Biochemist: Which surface does this antibody Fv cover on its target, type III pantothenate kinase (coaX) from Pseudoalteromonas translucida?

Structural biologist: A mostly helical patch near the N-terminus, with adjoining loops. Every structure here is modelled, and every effect on binding comes from a computed interface score rather than an experiment.

Biochemist: The target sequence is: MKLLIDVGNTSLKAKLWQNEQVQACDLNNLPWHAITHVIYACVGRSELLNAILAQAAFNSISCFEAKVTKTLGGLTCAYEHFNNLGIDRWLALIASFTLYPNKACIVVDAGTATTIDVLNCDGQHLGGWILPGLDLMTRSLTQNTQRVFDDENTPFTNQLGINTPNGLKNGALVATIGAINQAKPYLNDKNTQIIFAGGYGSLLQQQFKESIFDPMLVIKGLNYWYELDENSNKL

The starting antibody is: VH: EVQLVQSGAEVKKPGSSVKVSCKASGGTFSSYAISWVRQAPGQGLEWMGVIIPIFGTANYAQKFQGRVTITADESTSTAYMELSSLRSEDTAVYYCARDRYDSSGYYFDYWGQGTLVTVSS VL: NFMLTQPHSVSESPGKTVTISCTRSSGSIASNYVQWYQQRPGSAPTTVIYEDNQRPSGVPDRFSGSIDSSSNSASLTISGLKTEDEADYYCQSYDSSNHYVVFGGGTKLTVL

Computed backbone of the complex, before any changes:
Amino acid sequence: MKLLIDVGNTSLKAKLWQNEQVQACDLNNLPWHAITHVIYACVGRSELLNAILAQAAFNSISCFEAKVTKTLGGLTCAYEHFNNLGIDRWLALIASFTLYPNKACIVVDAGTATTIDVLNCDGQHLGGWILPGLDLMTRSLTQNTQRVFDDENTPFTNQLGINTPNGLKNGALVATIGAINQAKPYLNDKNTQIIFAGGYGSLLQQQFKESIFDPMLVIKGLNYWYELDENSNKL
Amino acid sequence: EVQLVQSGAEVKKPGSSVKVSCKASGGTFSSYAISWVRQAPGQGLEWMGVIIPIFGTANYAQKFQGRVTITADESTSTAYMELSSLRSEDTAVYYCARDRYDSSGYYFDYWGQGTLVTVSS
Amino acid sequence: NFMLTQPHSVSESPGKTVTISCTRSSGSIASNYVQWYQQRPGSAPTTVIYEDNQRPSGVPDRFSGSIDSSSNSASLTISGLKTEDEADYYCQSYDSSNHYVVFGGGTKLTVL
């Protein structure tokens, strides 16, 4: 089985991969005797990741760090300076390309930031957008204006707000929905798959008919990255 | 500020054992590696081994295999090094060092003050 | 396992520049990061260079590190030598294949 590790800016997510399925793991009780590979992505420093990598080395287990490339299999990165694309966005694109072959995709990761990436049916990444996430949108106003306040019990909806918490929350949601809809004209395919990941992915998915929520999208991307990467196949 | 405070100097007879402690403060203990390095009088630095406290796994330099035991107690943020079957050649200053271990290799960002162990008949 | 070889001693006058070499016996010096430690008599070592050429906070910029792949060596360079720089200096790397920390033999720097 493989150990898959995604280190974001605020948290570490670790899962096991076996039988083409993601499985839960306990970092304090990893089955090192059954783990054959450690595949990871990291956007910053993590002392916990370093400890895991050291333990893998003690068990003679090979570790592989995912990197952005201009191309991978039939997938092509839009960025000329491809290393400037976040590794999490690249992994989400890899997963979408692998899981929905020959489909145009709009890939939305709704976390601390909301990222929107456009992938055509030929495997060409056309680019995308980075927005503040829903919570960051609301906090930017409550922290930077005197009359805007938040109510944590007020839901995000697509309705017009008739009080300040509704206006704030619903405005953030409507702005995000609007950005996703503006991605659609870049694709000439009415059979476009919209794929949501991240903590607000389920909420956003509910606003789009026939879209998919996959909370493990980036983690699956780590596995598919390893399977497609020419350098890992030489090991 | 990270600090590593070691136990005091010890005088031991040949054939006995010594256990040196290293208490960490001012940082996360369980996620950093702790290495033990010794220095005989007038000699260079010699790596003895390492522990990763969150996993409890230790790795030892071949020279010390079978004589050294490195352990950690997360509840007290303390690492221990025990060296058995002491010889006069084991007279040295023993250091603990915190290791910012990563995929690029080890480097020691903080060192304990050292513990002199004297082995004499 | 590989070894790191340093000159036993070097000396130079105050205000001058000294370079201390650290040569790797097998495999590439560039395969793993090299650290440099300063040890004054009776004191614990302190880091002066990490990750080949980086200085910890509080280390003067007259300390620099470099890698020379053609000679398979690392170097610590100290410019504007001061009497307080008189110490032992150790290079250190990591053997990723065998999971061991490797120290150089140390260099005694004398400032005359």
């Amino acid at each position: 089985m493989k150990l898959l590790i995604d280190v974001g800016n605020t948290s570490l997510k670790a899962k096991l991969w076996q039988n083409e399925q993601v499985q839960a793991c306990d970092l304090n009780n990893l089955p090192w005797h059954a783990i054959t590979h450690v595949i990871y992505a990291c956007v910053g420093r993590s002392e916990l990741l370093n400890a895991i990598l050291a333990q893998a080395a003690f068990n003679s287990i090979s570790c592989f760090e995912a990197k952005v490339t201009k191309t991978l299999g039939g997938l092509t990165c839009a960025y000329e300076h491809f290393n400037n694309l976040g590794i999490d966005r690249w992994l989400a694109l890899i997963a979408s390309f692998t899981l929905y072959p020959n489909k145009a995709c709009i890939v939305v990761d709704a976390g601390t930031a909301t990222t929107i990436d456009v992938l055509n049916c030929d495997g060409q990444h056309l680019g995308g957008w980075i927005l503040p996430g829903l919570d960051l949108m609301t906090r930017s106003l409550t922290q930077n204006t005197q009359r805007v306040f938040d109510d944590e019990n007020t839901p995000f909806t697509n309705q017009l707000g008739i009080n300040t918490p509704n206006g704030l929350k619903n405005g953030a949601l409507v702005a995000t929905i609007g950005a996703i809809n503006q991605a659609k004209p870049y694709l000439n395919d009415k059979n476009t798959q919209i794929i949501f990941a991240g903590g607000y992915g389920s909420l956003l998915q509910q606003q789009f008919k026939e879209s998919i929520f996959d909370p493990m999208l980036v983690i699956k991307g780590l596995n598919y990255w390893y399977e497609l990467d020419e350098n890992s196949n030489k090991l | 500020e990270v600090q590593l405070v070691q136990s005091g100097a010890e005088v031991k007879k040949p054939g006995s054992s010594v256990k040196v402690s290293c208490k960490a403060s001012g940082g996360t203990f369980s996620s950093y590696a702790i290495s033990w390095v010794r220095q005989a009088p007038g000699q260079g630095l010699e790596w003895m081994g390492v522990i990763i406290p969150i996993f409890g796994t230790a790795n030892y330099a071949q020279k010390f295999q079978g004589r050294v035991t490195i352990t950690a107690d997360e509840s007290t943020s303390t690492a221990y090094m025990e060296l058995s079957s002491l010889r006069s050649e084991d007279t040295a200053v023993y250091y603990c060092a915190r290791d910012r271990y990563d995929s690029s290799g080890y480097y020691f960002d903080y060192w304990g003050q050292g513990t002199l162990v004297t082995v004499s008949s | 396992n590989f070894m790191l070889t340093q000159p036993h001693s070097v000396s130079e006058s105050p205000g001058k520049t000294v370079t201390i070499s650290c040569t790797r016996s097998s495999g590439s010096i560039a395969s793993n990061y090299v650290q440099w430690y300063q040890q004054r008599p009776g004191s614990a070592p302190t880091t002066v260079i990490y990750e080949d050429n980086q200085r910890p906070s509080g280390v003067p910029d007259r300390f620099s590190g470099s890698i020379d792949s053609s000679s398979n060596s690392a170097s610590l360079t100290i410019s504007g030598l001061k009497t307080e720089d008189e110490a032992d200096y150790y290079c250190q790397s990591y053997d990723s294949s065998n999971h061991y920390v490797v120290f150089g033999g140390g260099t005694k720097l004398t400032v005359l």

Numbering is sequential along each chain. Antibody residues carry HC (heavy chain) or LC (light chain); unprefixed residues are the target's. What do HC p.Arg100Tyr and p.Tyr106Trp, both in CDR-H3, do in the first trial?

Structural biologist: They are predicted to strengthen binding greatly, and the result becomes the baseline for further substitutions. The starting antibody has no reliable placement, whereas HC Trp106 now rests against Phe58, a plausible aromatic pairing. HC Tyr100 makes no lasting contact, but either change could be responsible.

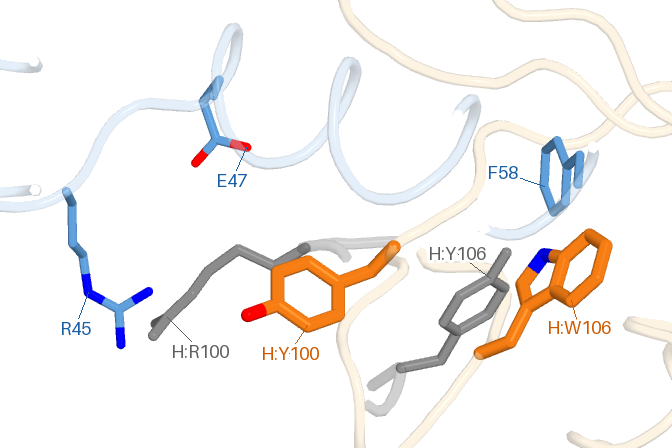
HC p.Tyr106Trp and p.Arg100Tyr with Arg45, Glu47 and Phe58, showing old side chains in gray, new ones in orange and target residues in blue. Each close-up shows one of several predicted models, with close polar atoms joined by dashes; the text follows the consensus of the predictions, so the two can differ.

Biochemist: What about HC p.Ala33Val, p.Trp106Tyr and p.Phe108Leu?

Structural biologist: Predicted binding is slightly reduced, so the baseline stays. HC Val33 in CDR-H1 reaches Ala51 and Ala54, which alanine does not, and contacts appear elsewhere with Glu47 and Gln55. HC residue 106 loses Phe58, perhaps offsetting those gains, while HC residue 108 remains unengaged.

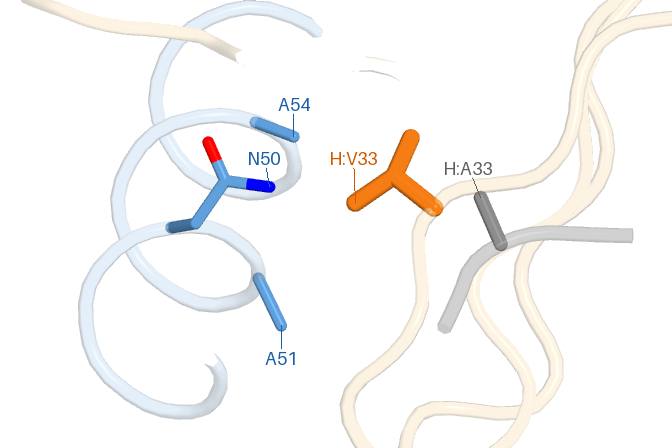
HC p.Ala33Val with Asn50, Ala51 and Ala54.

Biochemist: And HC p.Val50Arg with p.Trp106Tyr and p.Phe108Leu?

Structural biologist: That is a poorer predicted binder and is dropped. Its placement is uncertain. In the baseline, HC Val50 in CDR-H2 lies against Phe58, where a long, charged arginine may fit badly.

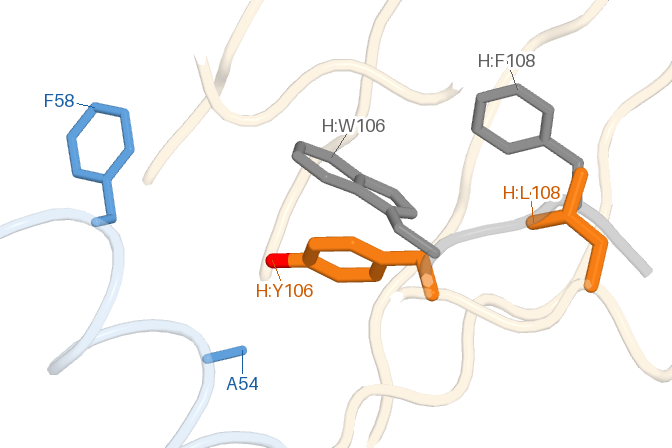
HC p.Trp106Tyr and p.Phe108Leu with Ala54 and Phe58.

Biochemist: Suppose HC p.Thr28Lys accompanies p.Trp106Tyr and p.Phe108Leu?

Structural biologist: The combination is predicted to impair binding severely and is discarded. No dependable arrangement emerges. HC Thr28 in CDR-H1 has no stable contact to lose, so the contacts don't explain the size of the drop.

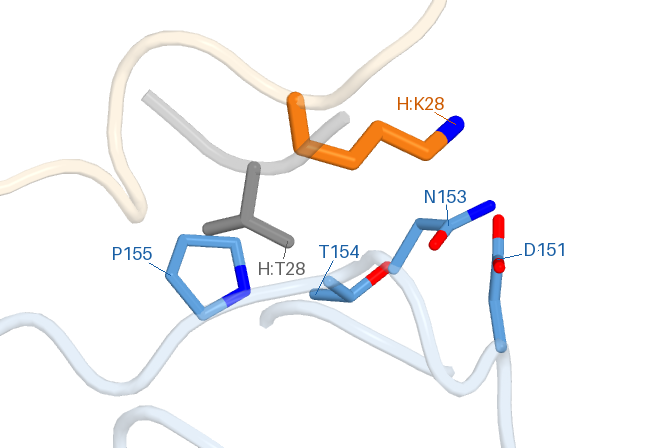
HC p.Thr28Lys with Asp151, Asn153, Thr154 and Pro155, the old binder superimposed on the new pose.

Biochemist: And HC p.Phe55Trp, again with p.Trp106Tyr and p.Phe108Leu?

Structural biologist: It is far inferior by the score, and the baseline stands. HC Phe55 in CDR-H2 nestles among Trp32, Ala51, Ile52 and Gln55, whereas the variant cannot be placed reliably. Tryptophan may be too bulky there, though it is not tested alone.

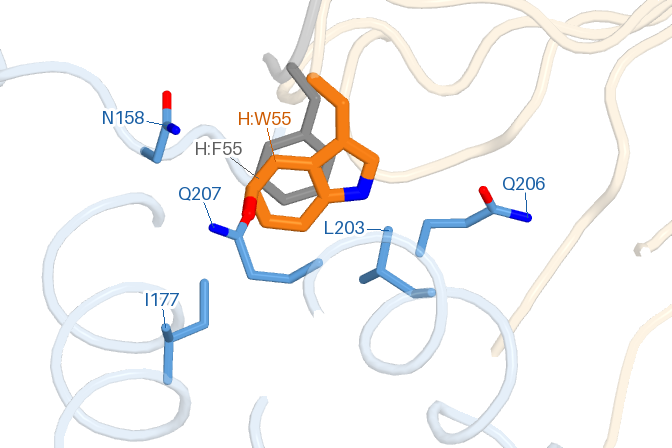
HC p.Phe55Trp with Asn158, Ile177, Leu203, Gln206 and Gln207, the old binder overlaid on the new pose.

Biochemist: What comes of HC p.Ser103Thr and p.Ser104Arg in CDR-H3?

Structural biologist: Predicted binding is improved, and both enter the baseline. Neither position steadily touches the target before or after, but HC Tyr101 gains contact with Leu53, suggesting an indirect effect through loop shape.

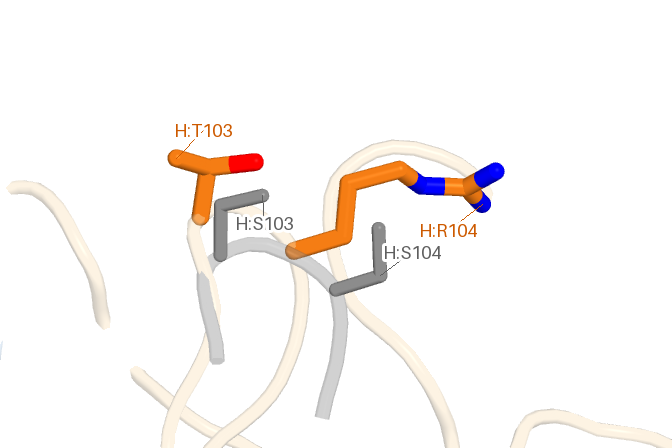
HC p.Ser103Thr and p.Ser104Arg, with no target residue near enough to draw.

Biochemist: How about HC p.Thr103Trp, p.Arg104Ser and p.Trp106Tyr?

Structural biologist: They are predicted to weaken binding greatly and are not kept. Of these positions, only HC Trp106 contacts the target beforehand, at Phe58, and afterwards the placement is doubtful. A bulky ring at HC residue 103 might disturb the loop.

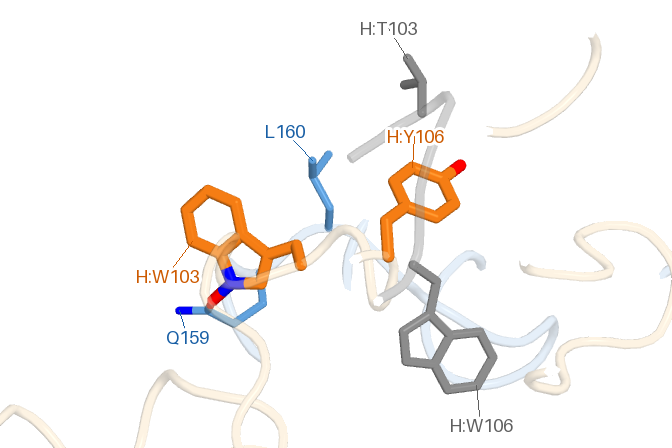
HC p.Thr103Trp and p.Trp106Tyr with Gln159 and Leu160, the old binder superimposed on the new pose.

Biochemist: What do HC p.Ile52Leu and p.Trp106Met give?

Structural biologist: A poorer predicted binder, so neither is retained. In CDR-H2, HC Leu52 keeps Ala54, Gln55 and Phe58 but loses Ala51. HC Met106 still meets Phe58. Despite some gains elsewhere, HC Phe55 loses Leu30, HC Tyr101 loses Ala57, and HC Asn59 loses its hydrogen bond to the Phe58 backbone. Shape seems to matter beyond hydrophobicity.

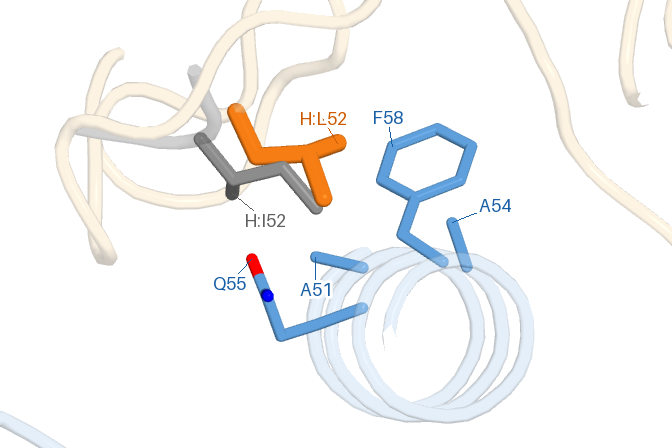
HC p.Ile52Leu with Ala51, Ala54, Gln55 and Phe58.

Biochemist: And HC p.Ser31Val with p.Phe55Asn?

Structural biologist: Predicted binding is sharply reduced, and the baseline holds. The variant has no trustworthy placement. HC Ser31 only grazes Glu47 and Ala51, while HC Phe55 fills a largely hydrophobic site including Leu30, Trp32 and Ile52. Small, polar asparagine probably suits that site poorly.

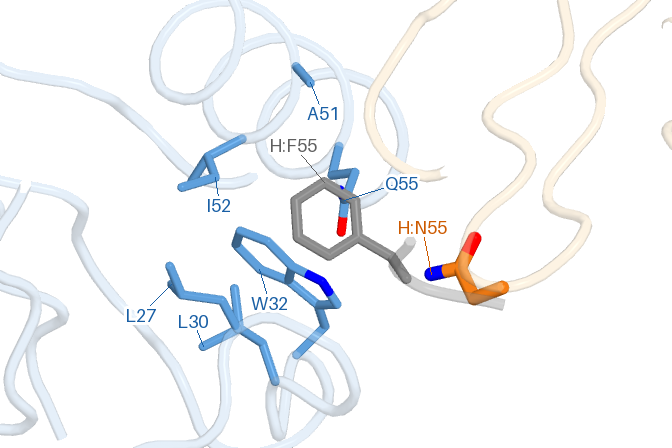
HC p.Phe55Asn with Leu27, Leu30, Trp32, Ala51, Ile52 and Gln55.

Biochemist: What happens with HC p.Asp99Ser and p.Trp106Tyr?

Structural biologist: The pair is predicted to improve binding and joins the baseline. HC Tyr106 keeps the Phe58 contact, so tryptophan is not essential. HC residue 99 has no steady partner either way. Elsewhere, HC Tyr32 now packs against and hydrogen-bonds to Glu47, and framework HC Glu74 hydrogen-bonds to Asn28.

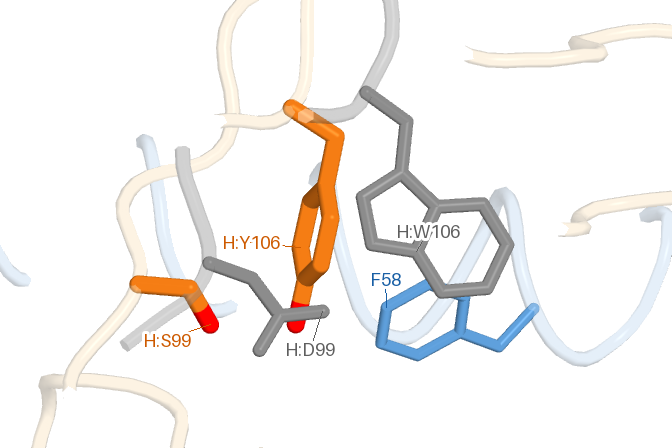
HC p.Trp106Tyr and p.Asp99Ser with Phe58.

Biochemist: How does the trial of HC p.Thr28His, p.Tyr32Arg, p.Ile54Thr and p.Tyr101Phe fare?

Structural biologist: It is far inferior by the score and is set aside. Its placement is unresolved. In the baseline, HC Thr28 brushes Glu47, HC Tyr32 hydrogen-bonds to it, the HC Ile54 backbone bonds to Asn28, and HC Tyr101 covers Leu53, Ala54 and Ala57. No single substitution can be blamed.

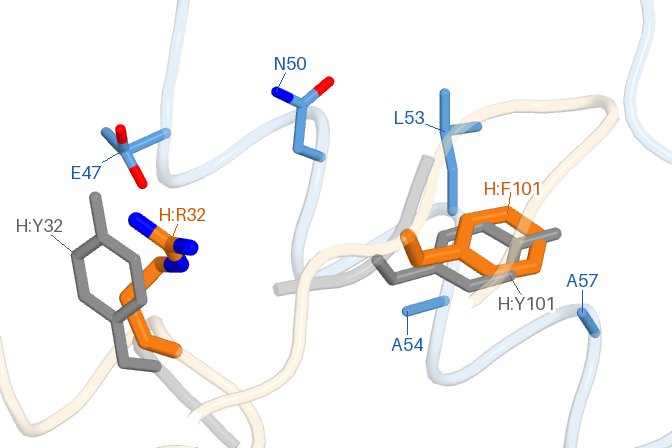
HC p.Tyr101Phe and p.Tyr32Arg with Glu47, Asn50, Leu53, Ala54 and Ala57.

Biochemist: And HC p.Ser31Lys with p.Tyr32Leu, in CDR-H1?

Structural biologist: They make a much poorer predicted binder and are dropped. Lysine near Glu47 might look attractive, but no convincing arrangement emerges. Leucine cannot reproduce tyrosine's hydrogen bond to Glu47, and lysine may crowd a spot that serine only skims.

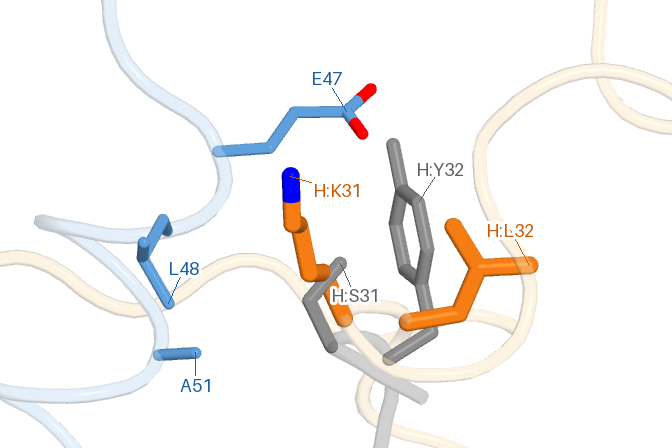
HC p.Ser31Lys and p.Tyr32Leu with Glu47, Leu48 and Ala51.

Biochemist: What about HC p.Ser99Asp and p.Thr103Phe?

Structural biologist: They are predicted to weaken binding greatly, leaving the baseline as it is. HC Phe103 gains contact with Leu53, but HC Ile54 and HC Glu74 lose their hydrogen bonds to Asn28. HC residue 99 stays unengaged, so any harm from aspartate is presumably indirect.

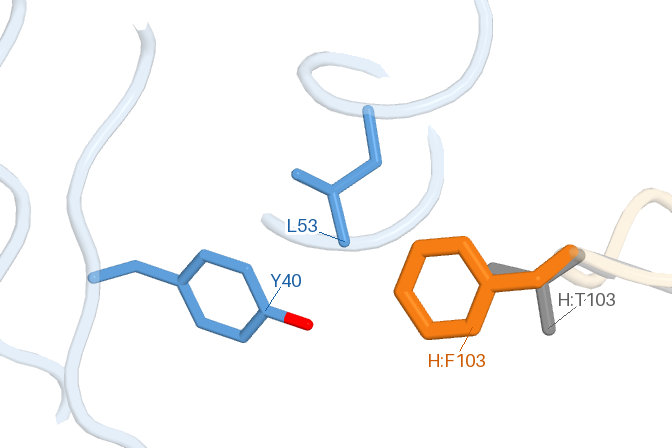
HC p.Thr103Phe with Tyr40 and Leu53.

Biochemist: What follows from HC p.Ser99Gly, p.Asp102Asn, p.Thr103Arg, p.Arg104Ser and p.Tyr106Phe?

Structural biologist: A better predicted binder, which becomes the baseline. HC Phe106 holds Phe58 without a hydroxyl, and HC Arg103 just reaches Glu65, perhaps adding weak charge attraction. The other substituted positions remain without stable contacts, and the credit cannot be divided.

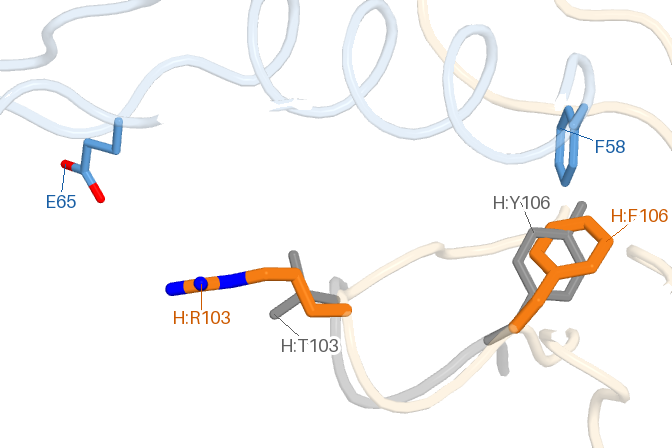
HC p.Tyr106Phe and p.Thr103Arg with Phe58 and Glu65.

Biochemist: And HC p.Asn102Ser alone?

Structural biologist: It is predicted to impair binding, so asparagine stays. Serine brushes Asn50, whereas asparagine has no steady partner, but LC His99 in CDR-L3 stops packing against Ala57. The cost may come from a shift in how the antibody sits.

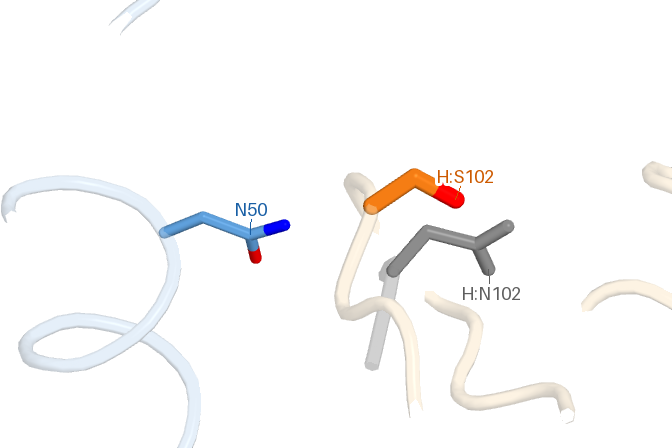
HC p.Asn102Ser with Asn50.

Biochemist: What does HC p.Ile54Thr do by itself?

Structural biologist: Predicted binding is reduced, and isoleucine is kept. Either residue only skims Leu27, Asn28 and Leu48, so the effect looks indirect. HC Tyr101 loses its backbone hydrogen bond to Asn50, and LC His99 loses its hold on Ala57. New contacts, HC Arg103 with Leu53 and LC His99 with the Phe58 backbone, apparently do not compensate.

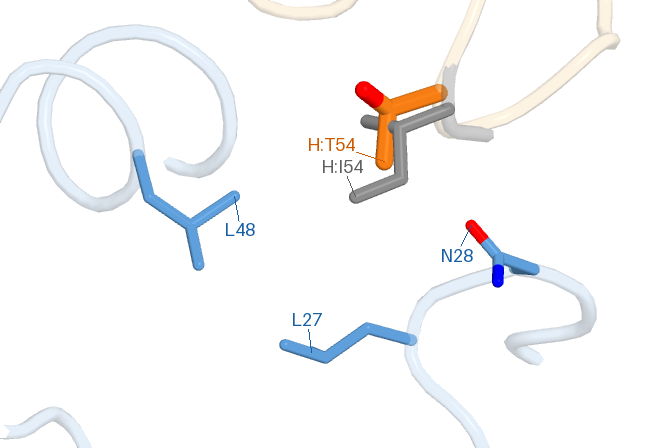
HC p.Ile54Thr with Leu27, Asn28 and Leu48.

Biochemist: Which design is best overall?

Structural biologist: The one carrying HC p.Asp99Gly, p.Arg100Tyr, p.Asp102Asn, p.Ser103Arg and p.Tyr106Phe relative to the start. It is a far better predicted binder, with moderate confidence in its interface. Its sequence is: VH: EVQLVQSGAEVKKPGSSVKVSCKASGGTFSSYAISWVRQAPGQGLEWMGVIIPIFGTANYAQKFQGRVTITADESTSTAYMELSSLRSEDTAVYYCARGYYNRSGFYFDYWGQGTLVTVSS VL: NFMLTQPHSVSESPGKTVTISCTRSSGSIASNYVQWYQQRPGSAPTTVIYEDNQRPSGVPDRFSGSIDSSSNSASLTISGLKTEDEADYYCQSYDSSNHYVVFGGGTKLTVL

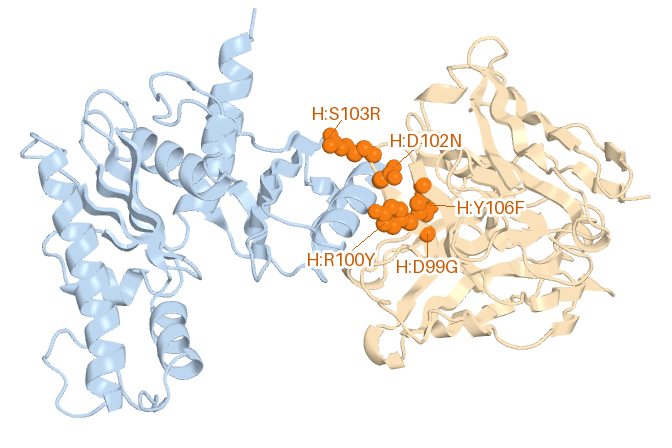
The whole final complex, with the target pale blue, the binder pale orange and side chains that differ from the start as orange spheres.

Biochemist: So what does this target want from a binder?

Structural biologist: The predictions favor closely fitted hydrophobic side chains along its helix. HC Val50, HC Ile52 and an aromatic HC residue 106 surround Phe58. HC Phe55 fills the site by Leu30, Trp32 and Ile52, and the HC Tyr101 ring covers Leu53, Ala54 and Ala57.

Around that core, they favor hydrogen-bonding side chains: HC Tyr32 to Glu47, HC Glu74 to Asn28, HC Asn59 to the target's Gln55 and Asn59, and LC His99 to Ser60 and the Ala57 backbone. They also favor a small, uncharged HC residue 99, and keeping HC Ile54 and HC Asn102 despite their scant direct contact.

They argue against arginine at HC residue 50, aromatic bulk at HC residue 103, and replacing HC Tyr32 or HC Phe55, although those warnings all rest on combined substitutions.